# Reshaping a nanobody against UPF0102 protein EBY57_06105

The target is UPF0102 protein EBY57_06105, from Actinomycetota.

Target sequence: MADSYRRGVLAERRVALNYQRCGFVVLERNWRCRAGELDLIVARDSTLVIVEVKWRRSAHFGGPAAAVTETKQSRMRAATAIWLAEHPEWSQRDDVAMRFDVAAVTGGEINILESAF

Starting nanobody, numbered sequentially like the target: QVQLVETGGGLVQPGGSLRLSCTASGFTFSDYFMTWYRQAPGKQRELVAVILADGSSTNYTDSVRGRFTISRDNTKNMVYLQMNSLKPEDTAVYYCNVDLGKSWGQGTQVTVSS

Structure prediction before any mutation:
């Protein structure tokens, strides 16, 4: 339990650094609301990206474990809508390109599935 | 096809009330959260309110909190926005939206004027 928690925190940190190297700024980490929890929200120019971080110990990372269930996708979109209600600097812009990414982390590798859903 | 039809707009005096309705079709309505947006003349579209699929939770932008109430009836595929204590700055075209989707209806005009 504590070991899984530490690996999850390290995975999220590594993913955040990966986006920052690509010019994104981190707006939120582990943001929570009544609808659910968002692992990362990052932005670059007019692009807003909500990132689900998934880590795996083994070579199984590329299979169904990388997928986000429809229920989880719905909860993430609802949480994003709630976040937008609180952030008019983003929700009032008509030039925003919004997407949902999945970052699969296995050992030392990060595999970003852009616009995963 | 997702179709969203907004009704209930009109002209109202400051301090008045209006109730907007949105009829939704082309998807399993009860599976998705719904939002209301508005766009005032010369401004960008802004999110106003959110309601979860089962109606269990709502949220609002600060400028309408305490005055507006979003609700839904999953048996009729309807989402509503009750607007009380209306102010001139609430003047806008109001739109409903599903699942942060890209499909928009024509909207319904709300005008608050003395």
């Amino acid at each position: 339990m504590a070991d899984s928690y530490r690996r999850g925190v390290l995975a999220e940190r590594r993913v955040a650094l990966n986006y920052q190297r690509c010019g994104f700024v981190v707006l939120e980490r582990n943001w929570r609301c009544r609808a659910g929890e968002l692992d990362l929200i990052v932005a670059r120019d007019s692009t807003l990206v909500i990132v689900e971080v998934k880590w795996r110990r083994s070579a199984h990372f590329g299979g169904p474990a990388a997928a986000v269930t429809e229920t989880k996708q719905s909860r993430m979109r609802a949480a994003t809508a709630i976040w937008l209600a609180e952030h008019p600097e983003w929700s009032q812009r008509d030039d925003v390109a919004m997407r949902f990414d999945v970052a699969a982390v296995t050992g030392g590798e990060i595999n970003i599935l852009e616009s995963a859903f | 096809q997702v179709q969203l039809v907004e009704t209930g707009g009109g002209l109202v005096q400051p301090g008045g009330s209006l109730r907007l309705s949105c009829t939704a079709s082309g998807f399993t309505f009860s599976d998705y959260f719904m939002t209301w947006y508005r766009q005032a003349p010369g401004k960008q579209r802004e999110l106003v309110a959110v309601i979860l699929a089962d109606g269990s939770s709502t949220n609002y932008t600060d400028s309408v909190r305490g005055r507006f109430t979003i609700s839904r009836d999953n048996t009729k595929n309807m989402v509503y926005l009750q607007m009380n204590s209306l102010k001139p700055e609430d003047t806008a075209v109001y739109y409903c939206n599903v699942d942060l989707g890209k499909s928009w209806g024509q909207g319904t005009q709300v005008t608050v004027s003395s």

Nothing here was measured: every structure and outcome comes from a computational prediction.

## Asp31Lys, Tyr32Ile and Ser57Ala

In CDR1, Asp31 grazes the target's Ser74 and Tyr32 has no stable partner, while Ser57 in CDR2 rests against the target's Arg34. What happens when all three change?

The variant outperforms the starting design in silico and becomes the current lead. Neither Lys31 nor Ile32 holds a contact, Ala57 still meets Arg34, and framework Gln44 loses its hydrogen bond to the target's Asp94. The contacts do not explain the gain.

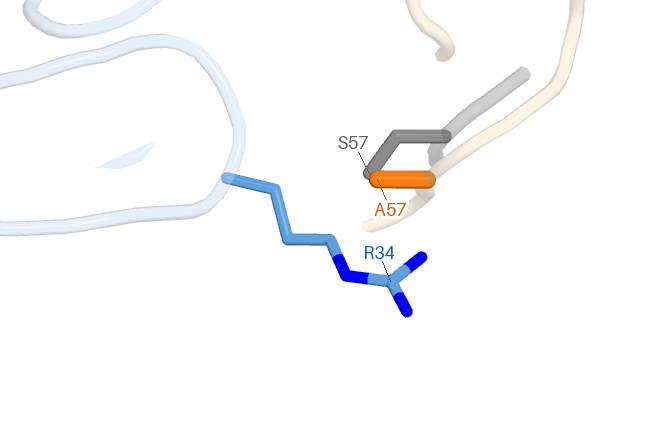
Ser57Ala beside Arg34, with the old side chain gray, the new one orange and target residues blue. Dashes in these pictures mark polar contacts in a single prediction; only those that persist from model to model count as bonds in the text.

## Lys31Ser, Ala57Ser and Gly101Glu

Lys31 and CDR3's Gly101 have no steady partners, and Ala57 lies against the target's Arg34. Does it pay to restore one serine, add another and introduce an acid?

These mutations are predicted to boost binding, and all carry forward. Ser57 hydrogen-bonds to the Arg34 backbone, Ser31 brushes the target's Ser74, and Glu101 finds no partner. The pose shifts, bringing the binder's Leu47, Leu52 and Leu100 against the target's Ile82, Arg75 and Phe100, respectively, while some framework contacts disappear. The new fit may matter more than any single side chain.

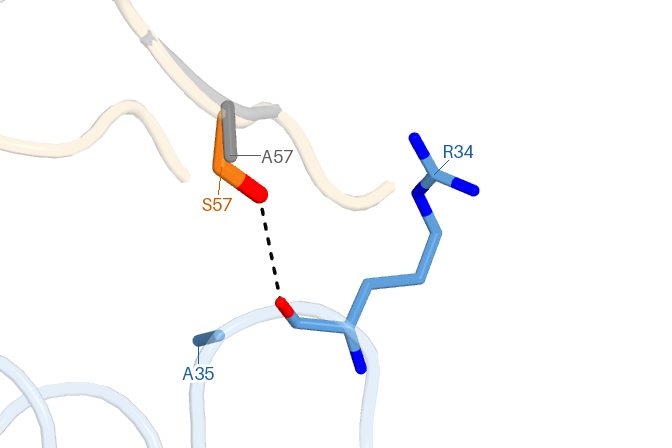
Ala57Ser near target Arg34 and Ala35, with the old binder laid onto the new pose.

## Thr58Val, Asn59Leu and Asp99Tyr

In CDR2, Thr58 hydrogen-bonds through its backbone to the target's Arg34, and Asn59 touches Ile82. In CDR3, Asp99 forms a salt bridge with the target's Arg77. Can greasier side chains do these jobs?

The variant badly underperforms the current lead in silico, with no reliable placement on the target. Tyrosine cannot balance arginine's positive charge, a plausible cause, though the other mutations may contribute.

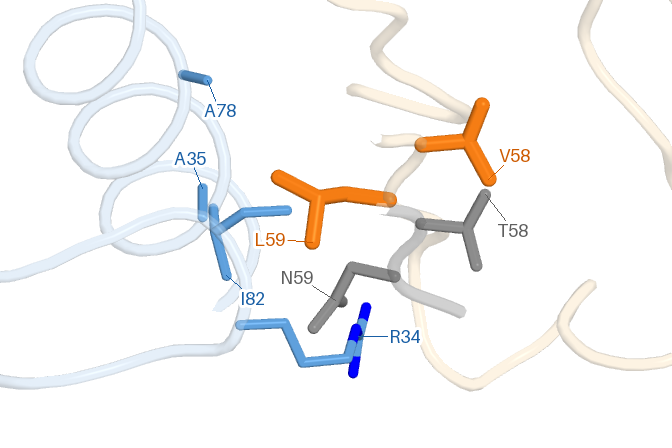
Asn59Leu and Thr58Val with target Arg34, Ala35, Ala78 and Ile82.

## Phe33Leu, Ser56Pro and Asp99Leu

CDR1's Phe33 covers Arg77, Ala78 and Ala81 on a target helix. Ser56 in CDR2 skims the target's Arg75, and Asp99 pairs with Arg77. How do two leucines and a proline compare?

Predicted binding falls sharply, and the pose is uncertain. An aromatic ring and a negative charge vanish from around Arg77 together, so either loss could be responsible, as could proline's constraint on the backbone.

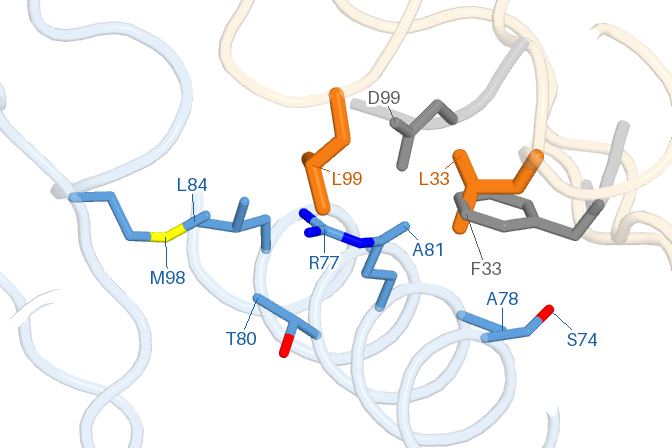
Phe33Leu and Asp99Leu near target Arg77, Ala78 and Ala81.

## Leu52Phe and Ser56Asn

CDR2's Leu52 leans on the target's Arg75, which Ser56 only just reaches. Is there room for larger residues?

This pair is predicted to diminish binding and is dropped. Phe52 spreads over the target's Ser74, Arg75 and Ala78, while Asn56 holds nothing. The pose shifts, and despite gains elsewhere, the binder's Gln44, Leu47 and Val50 let go of Gln92, Ala85 and Ile82, respectively. The ring may win local contact at the expense of the overall fit.

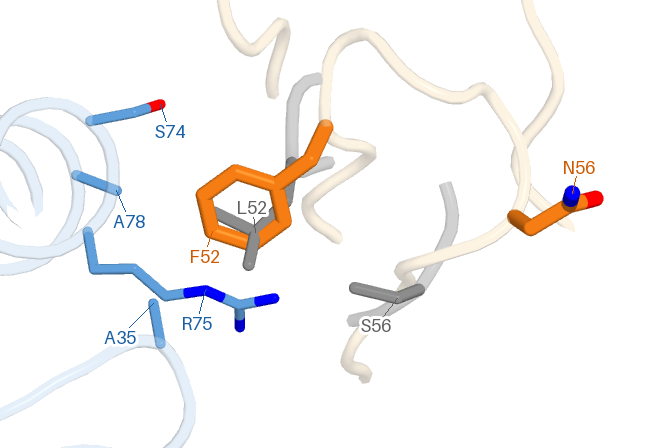
Leu52Phe and Ser56Asn with target Ala35, Ser74, Arg75 and Ala78.

## Ser31Lys and Asn59Trp

Ser31 lightly touches the target's Ser74, and Asn59 sits against its Ile82. What do a positive charge and a large ring bring?

The variant outperforms the current lead in silico and replaces it. Lys31 forms a salt bridge with the target's Glu70, and Trp59 offers Ile82 a broad nonpolar face. Either could explain the gain. Lysine had no partner here earlier, so its value probably depends on the pose.

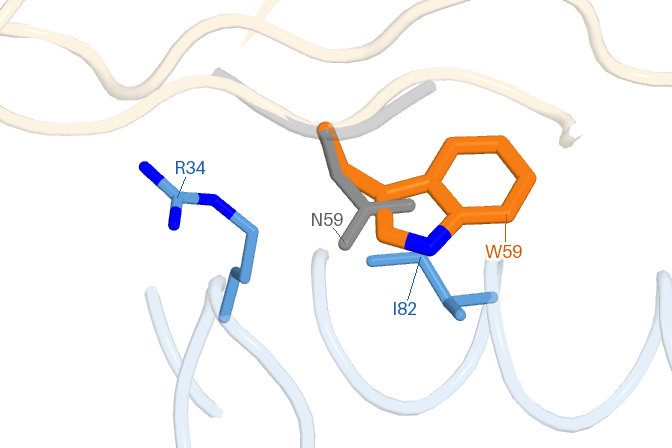
Asn59Trp with target Arg34 and Ile82.

## Asp99Thr and Leu100Ile

Asp99 pairs with the target's Arg77, while neighboring Leu100 nestles among Arg77, Thr80, Ala81 and the target's strand residue Phe100. Will side chains that branch nearer the backbone serve?

A large drop in binding is predicted. Thr99 and Ile100 make only glancing contacts, and the binder's Phe33 loses Ala81. Threonine lacks the charge, and isoleucine, although an isomer of leucine, may be the wrong shape for this patch.

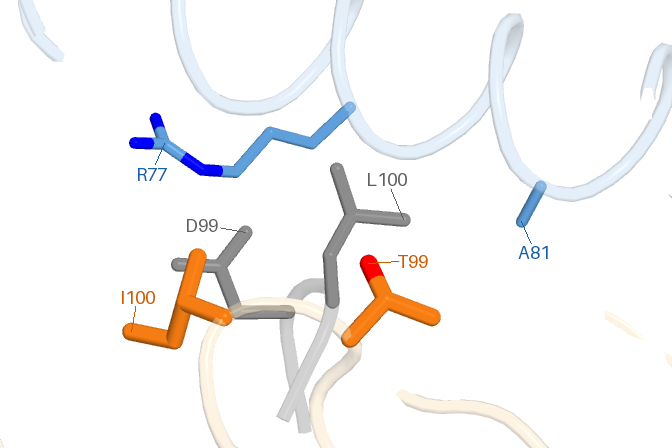
Leu100Ile and Asp99Thr near target Arg77 and Ala81, with the old binder laid onto the new pose.

## Ile32Val, Phe33Glu and Leu100Val

Ile32 grazes the target's Ser74, while Phe33 and Leu100 both cover Arg77 and Ala81. Could an acid and two valines suit this arginine-bearing helix?

In silico, the variant underperforms by a wide margin. Glu33 hydrogen-bonds to Ser74 and the Arg75 backbone but leaves Arg77 and Ala81. Val32 still grazes Ser74, Val100 scarcely reaches Arg77, and the binder's Leu52 loses Arg75. The new hydrogen bonds apparently cannot repay the lost nonpolar packing.

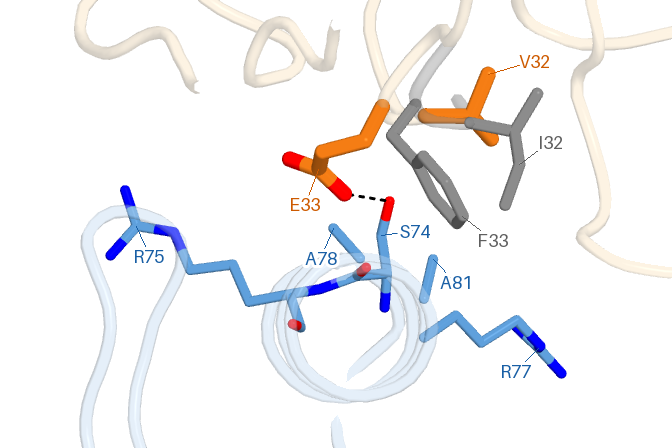
Phe33Glu and Ile32Val with target Ser74, Arg75, Arg77, Ala78 and Ala81.

## Phe33Gly and Val50Ala

Phe33 lies across the target's Arg77, Ala78 and Ala81, and CDR2's Val50 meets Ile82. What if both shrink?

Binding is predicted to diminish greatly, and no trustworthy complex emerges. The target's alanines are small, so the binder probably has to supply the bulk that fills the space over them.

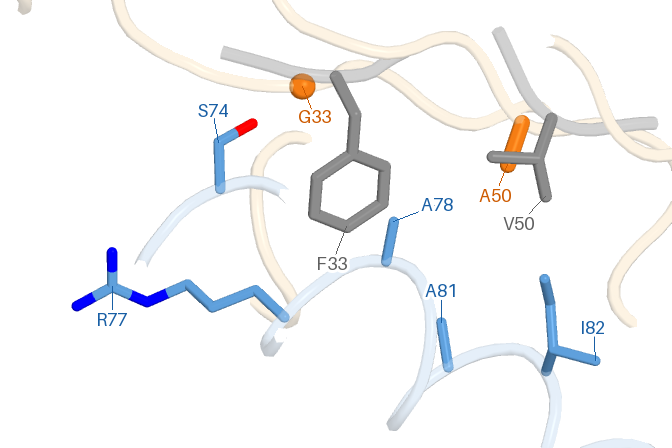
Phe33Gly and Val50Ala near target Arg77, Ala78, Ala81 and Ile82.

## Val50Tyr, Asp99Trp and Leu100Asp

Val50 touches the target's Ile82, Asp99 pairs with Arg77, and Leu100 reaches the target's Phe100. Can the acid move one position along, with rings added at 50 and 99?

This combination falls far behind the current lead in silico and yields no dependable pose. Asp100 would put a charge on a largely nonpolar patch, and the rings may crowd the interface.

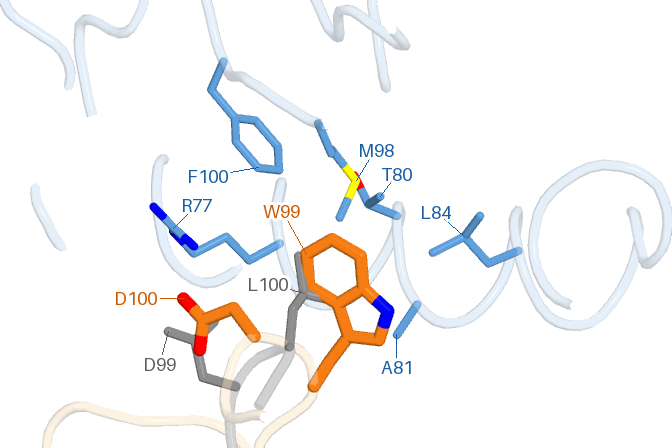
Asp99Trp and Leu100Asp near target Arg77, Ala81 and Phe100, with the variant laid onto the earlier pose.

## Leu52Ser and Ser57Pro

Leu52 contacts the target's Ala35 and Arg75, and Ser57 hydrogen-bonds to the backbone of Arg34. How does a smaller residue paired with a more rigid one fare?

The pair underperforms in silico. Ser52 loses steady contact, probably being too short. Pro57 rests against Ala35, but proline has no hydrogen-bond donor to offer the target's loop.

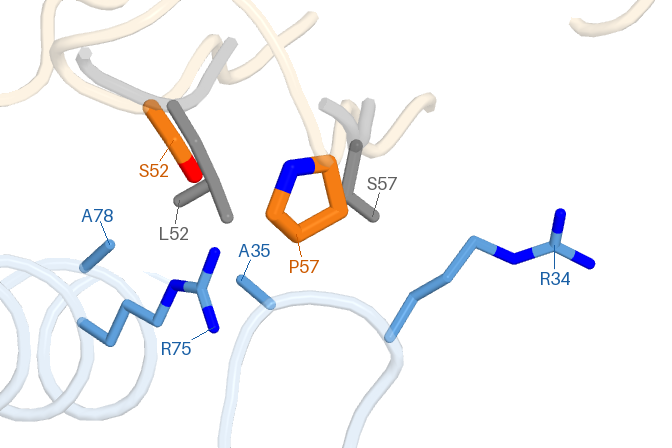
Ser57Pro and Leu52Ser with target Arg34, Ala35, Arg75 and Ala78.

## Leu52Asp and Thr58Asp

Leu52 lies against the target's Ala35 and Arg75, and Thr58's backbone bonds to Arg34. With arginines so close, should acids help?

They are predicted to diminish binding. Yet Asp52 forms a salt bridge with Arg75, and Asp58 adds one with Arg34 while keeping the backbone bond. Pulling charged groups out of water has a cost, and these pairings may not cover both that and the loss of leucine's packing.

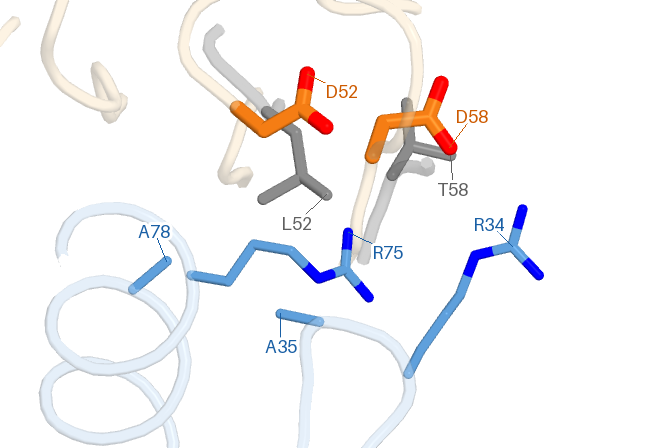
Leu52Asp and Thr58Asp with target Arg34, Ala35, Arg75 and Ala78.

## Trp59Asn, Asp99Asn and Leu100Met

Trp59 covers the target's Ile82, Asp99 pairs with Arg77, and Leu100 fills the patch beside it. Are a return to Asn59 and two conservative swaps tolerated?

The variant drastically underperforms in silico, with no convincing pose. Asn59 was compatible with earlier leads, so suspicion falls on CDR3. Asparagine keeps aspartate's shape without its charge, and flexible methionine may fit less snugly than leucine.

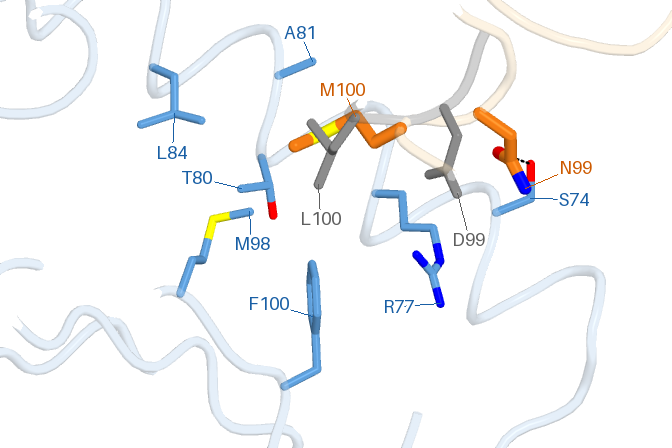
Leu100Met and Asp99Asn near target Arg77, Thr80, Ala81 and Phe100.

## Ala53Gln, Trp59Tyr and Asp99Gln

CDR2's Ala53 has no regular partner, while Trp59 meets the target's Ile82 and Asp99 its Arg77. What do two amides and a smaller ring do?

Predicted binding is much weaker, and the model cannot place the binder with confidence. Tyrosine keeps position 59 aromatic, so the missing charge at 99 seems the likelier cause, although it is not tested alone.

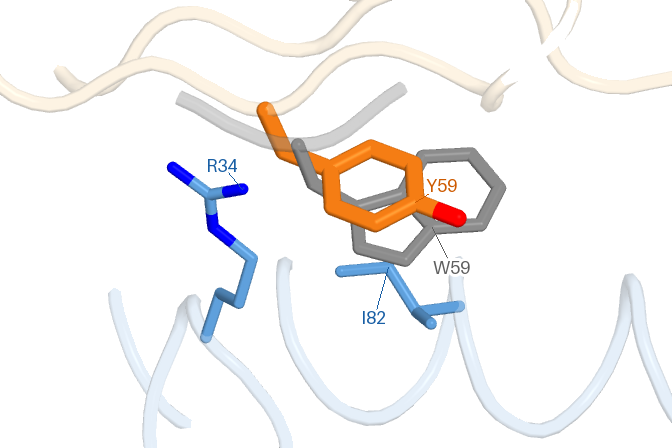
Trp59Tyr with target Arg34 and Ile82.

## Lys31Tyr and Leu52Phe

Lys31 forms a salt bridge with the target's Glu70, and Leu52 touches Ala35 and Arg75. Would aromatic rings do more?

The prediction is a steep decline in binding. Tyr31 touches Glu70 without pairing charges, and Phe52 adds contact with Ala78. However, the binder's Ser57 and Thr58 lose their hydrogen bonds to the target's Arg34, and the binder's Arg65 comes close to that like-charged residue. As before, extra bulk at 52 may disturb the fit elsewhere.

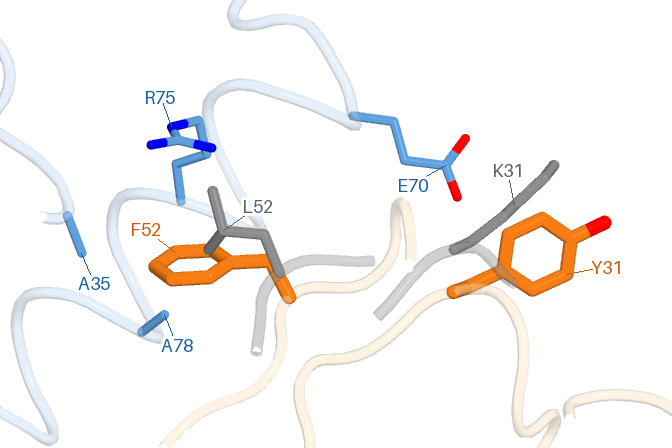
Leu52Phe and Lys31Tyr with target Ala35, Glu70, Arg75 and Ala78.

## Ser56Tyr, Asp99Tyr and Leu100Asn

Ser56 brushes the target's Arg75, while Asp99 and Leu100 engage Arg77 and its surroundings. Can two tyrosines and an amide take over?

The variant underperforms heavily in silico, and its position is unresolved. CDR3 gives up both its charge at 99 and its nonpolar side chain at 100, which probably leaves little to anchor it.

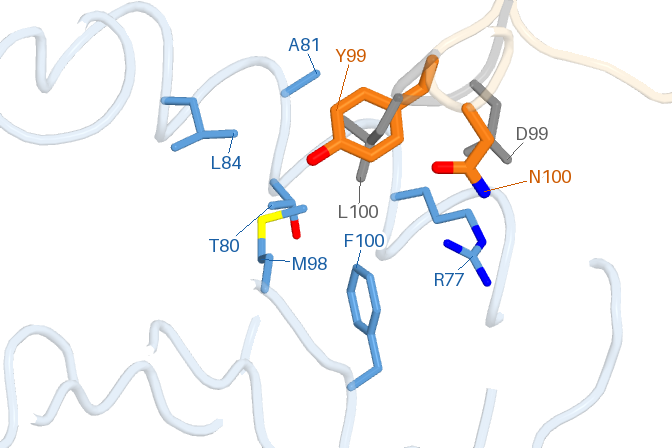
Leu100Asn and Asp99Tyr near target Arg77, Thr80, Ala81 and Phe100.

## Leu52Ile and Asp99Trp

Leu52 spans the target's Ala35 and Arg75, and Asp99 pairs with Arg77. With Leu100 kept, can a large ring replace the salt bridge?

These mutations are predicted to diminish binding severely. Trp99 does contact the target's Arg77, Thr80, Ala81, Met98 and Phe100, but the binder's Leu100 loses most of its partners, and Ile52 keeps only Ala35. Tryptophan seems to displace existing packing while sacrificing the charge pair.

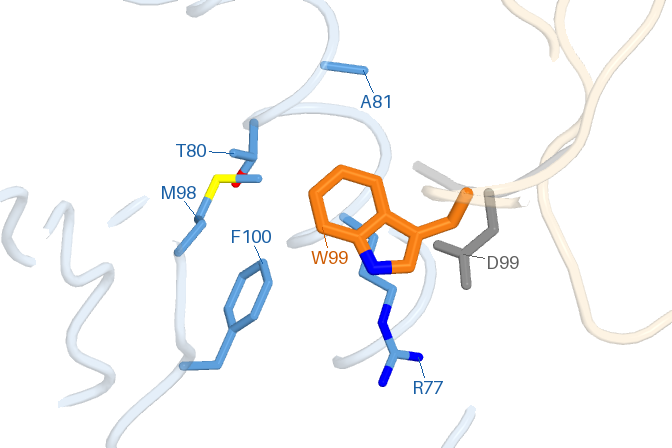
Asp99Trp with target Arg77, Thr80, Ala81, Met98 and Phe100.

## What this target wants

The best design overall comes from the Ser31Lys and Asn59Trp round. It differs from the start by Asp31Lys, Tyr32Ile, Asn59Trp and Gly101Glu, far outperforms it in silico, and has a confidently predicted interface.

Final sequence: QVQLVETGGGLVQPGGSLRLSCTASGFTFSKIFMTWYRQAPGKQRELVAVILADGSSTWYTDSVRGRFTISRDNTKNMVYLQMNSLKPEDTAVYYCNVDLEKSWGQGTQVTVSS

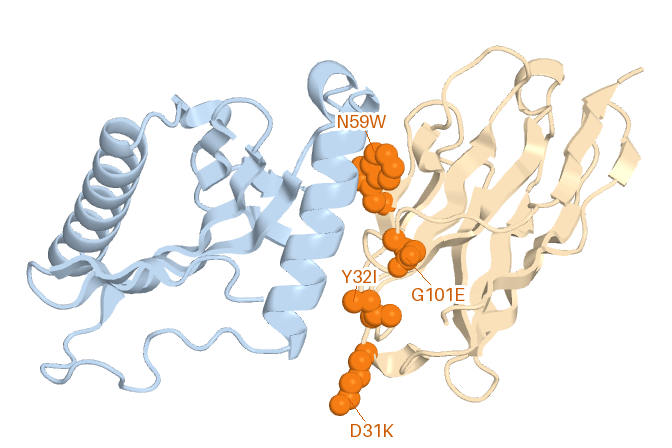
The final complex, with the target pale blue, the binder pale orange and side chains that differ from the start as orange spheres.

The predictions favor a binder that covers the target helix around Arg77 with an acid flanked by nonpolar side chains. Asp99 supplies the salt bridge, Phe33 lies over Ala78 and Ala81, and Leu100 reaches the target's Phe100. Every variant that changes one of these three binder positions does far worse, though each also carries other mutations.

Around this core, they favor nonpolar Leu47, Val50 and Trp59 against the target's Ile82, leucine at 52 against Ala35 and Arg75, and Lys31 opposite Glu70. Ser57 and the backbone of Thr58 hydrogen-bond to the target's Arg34, and framework Gln44 touches its Gln92.

They argue against removing the charge at 99, shrinking Phe33, or changing the size, shape or polarity of Leu52 and Leu100. Extra rings and salt bridges are poor bets when they cost packing that is already in place.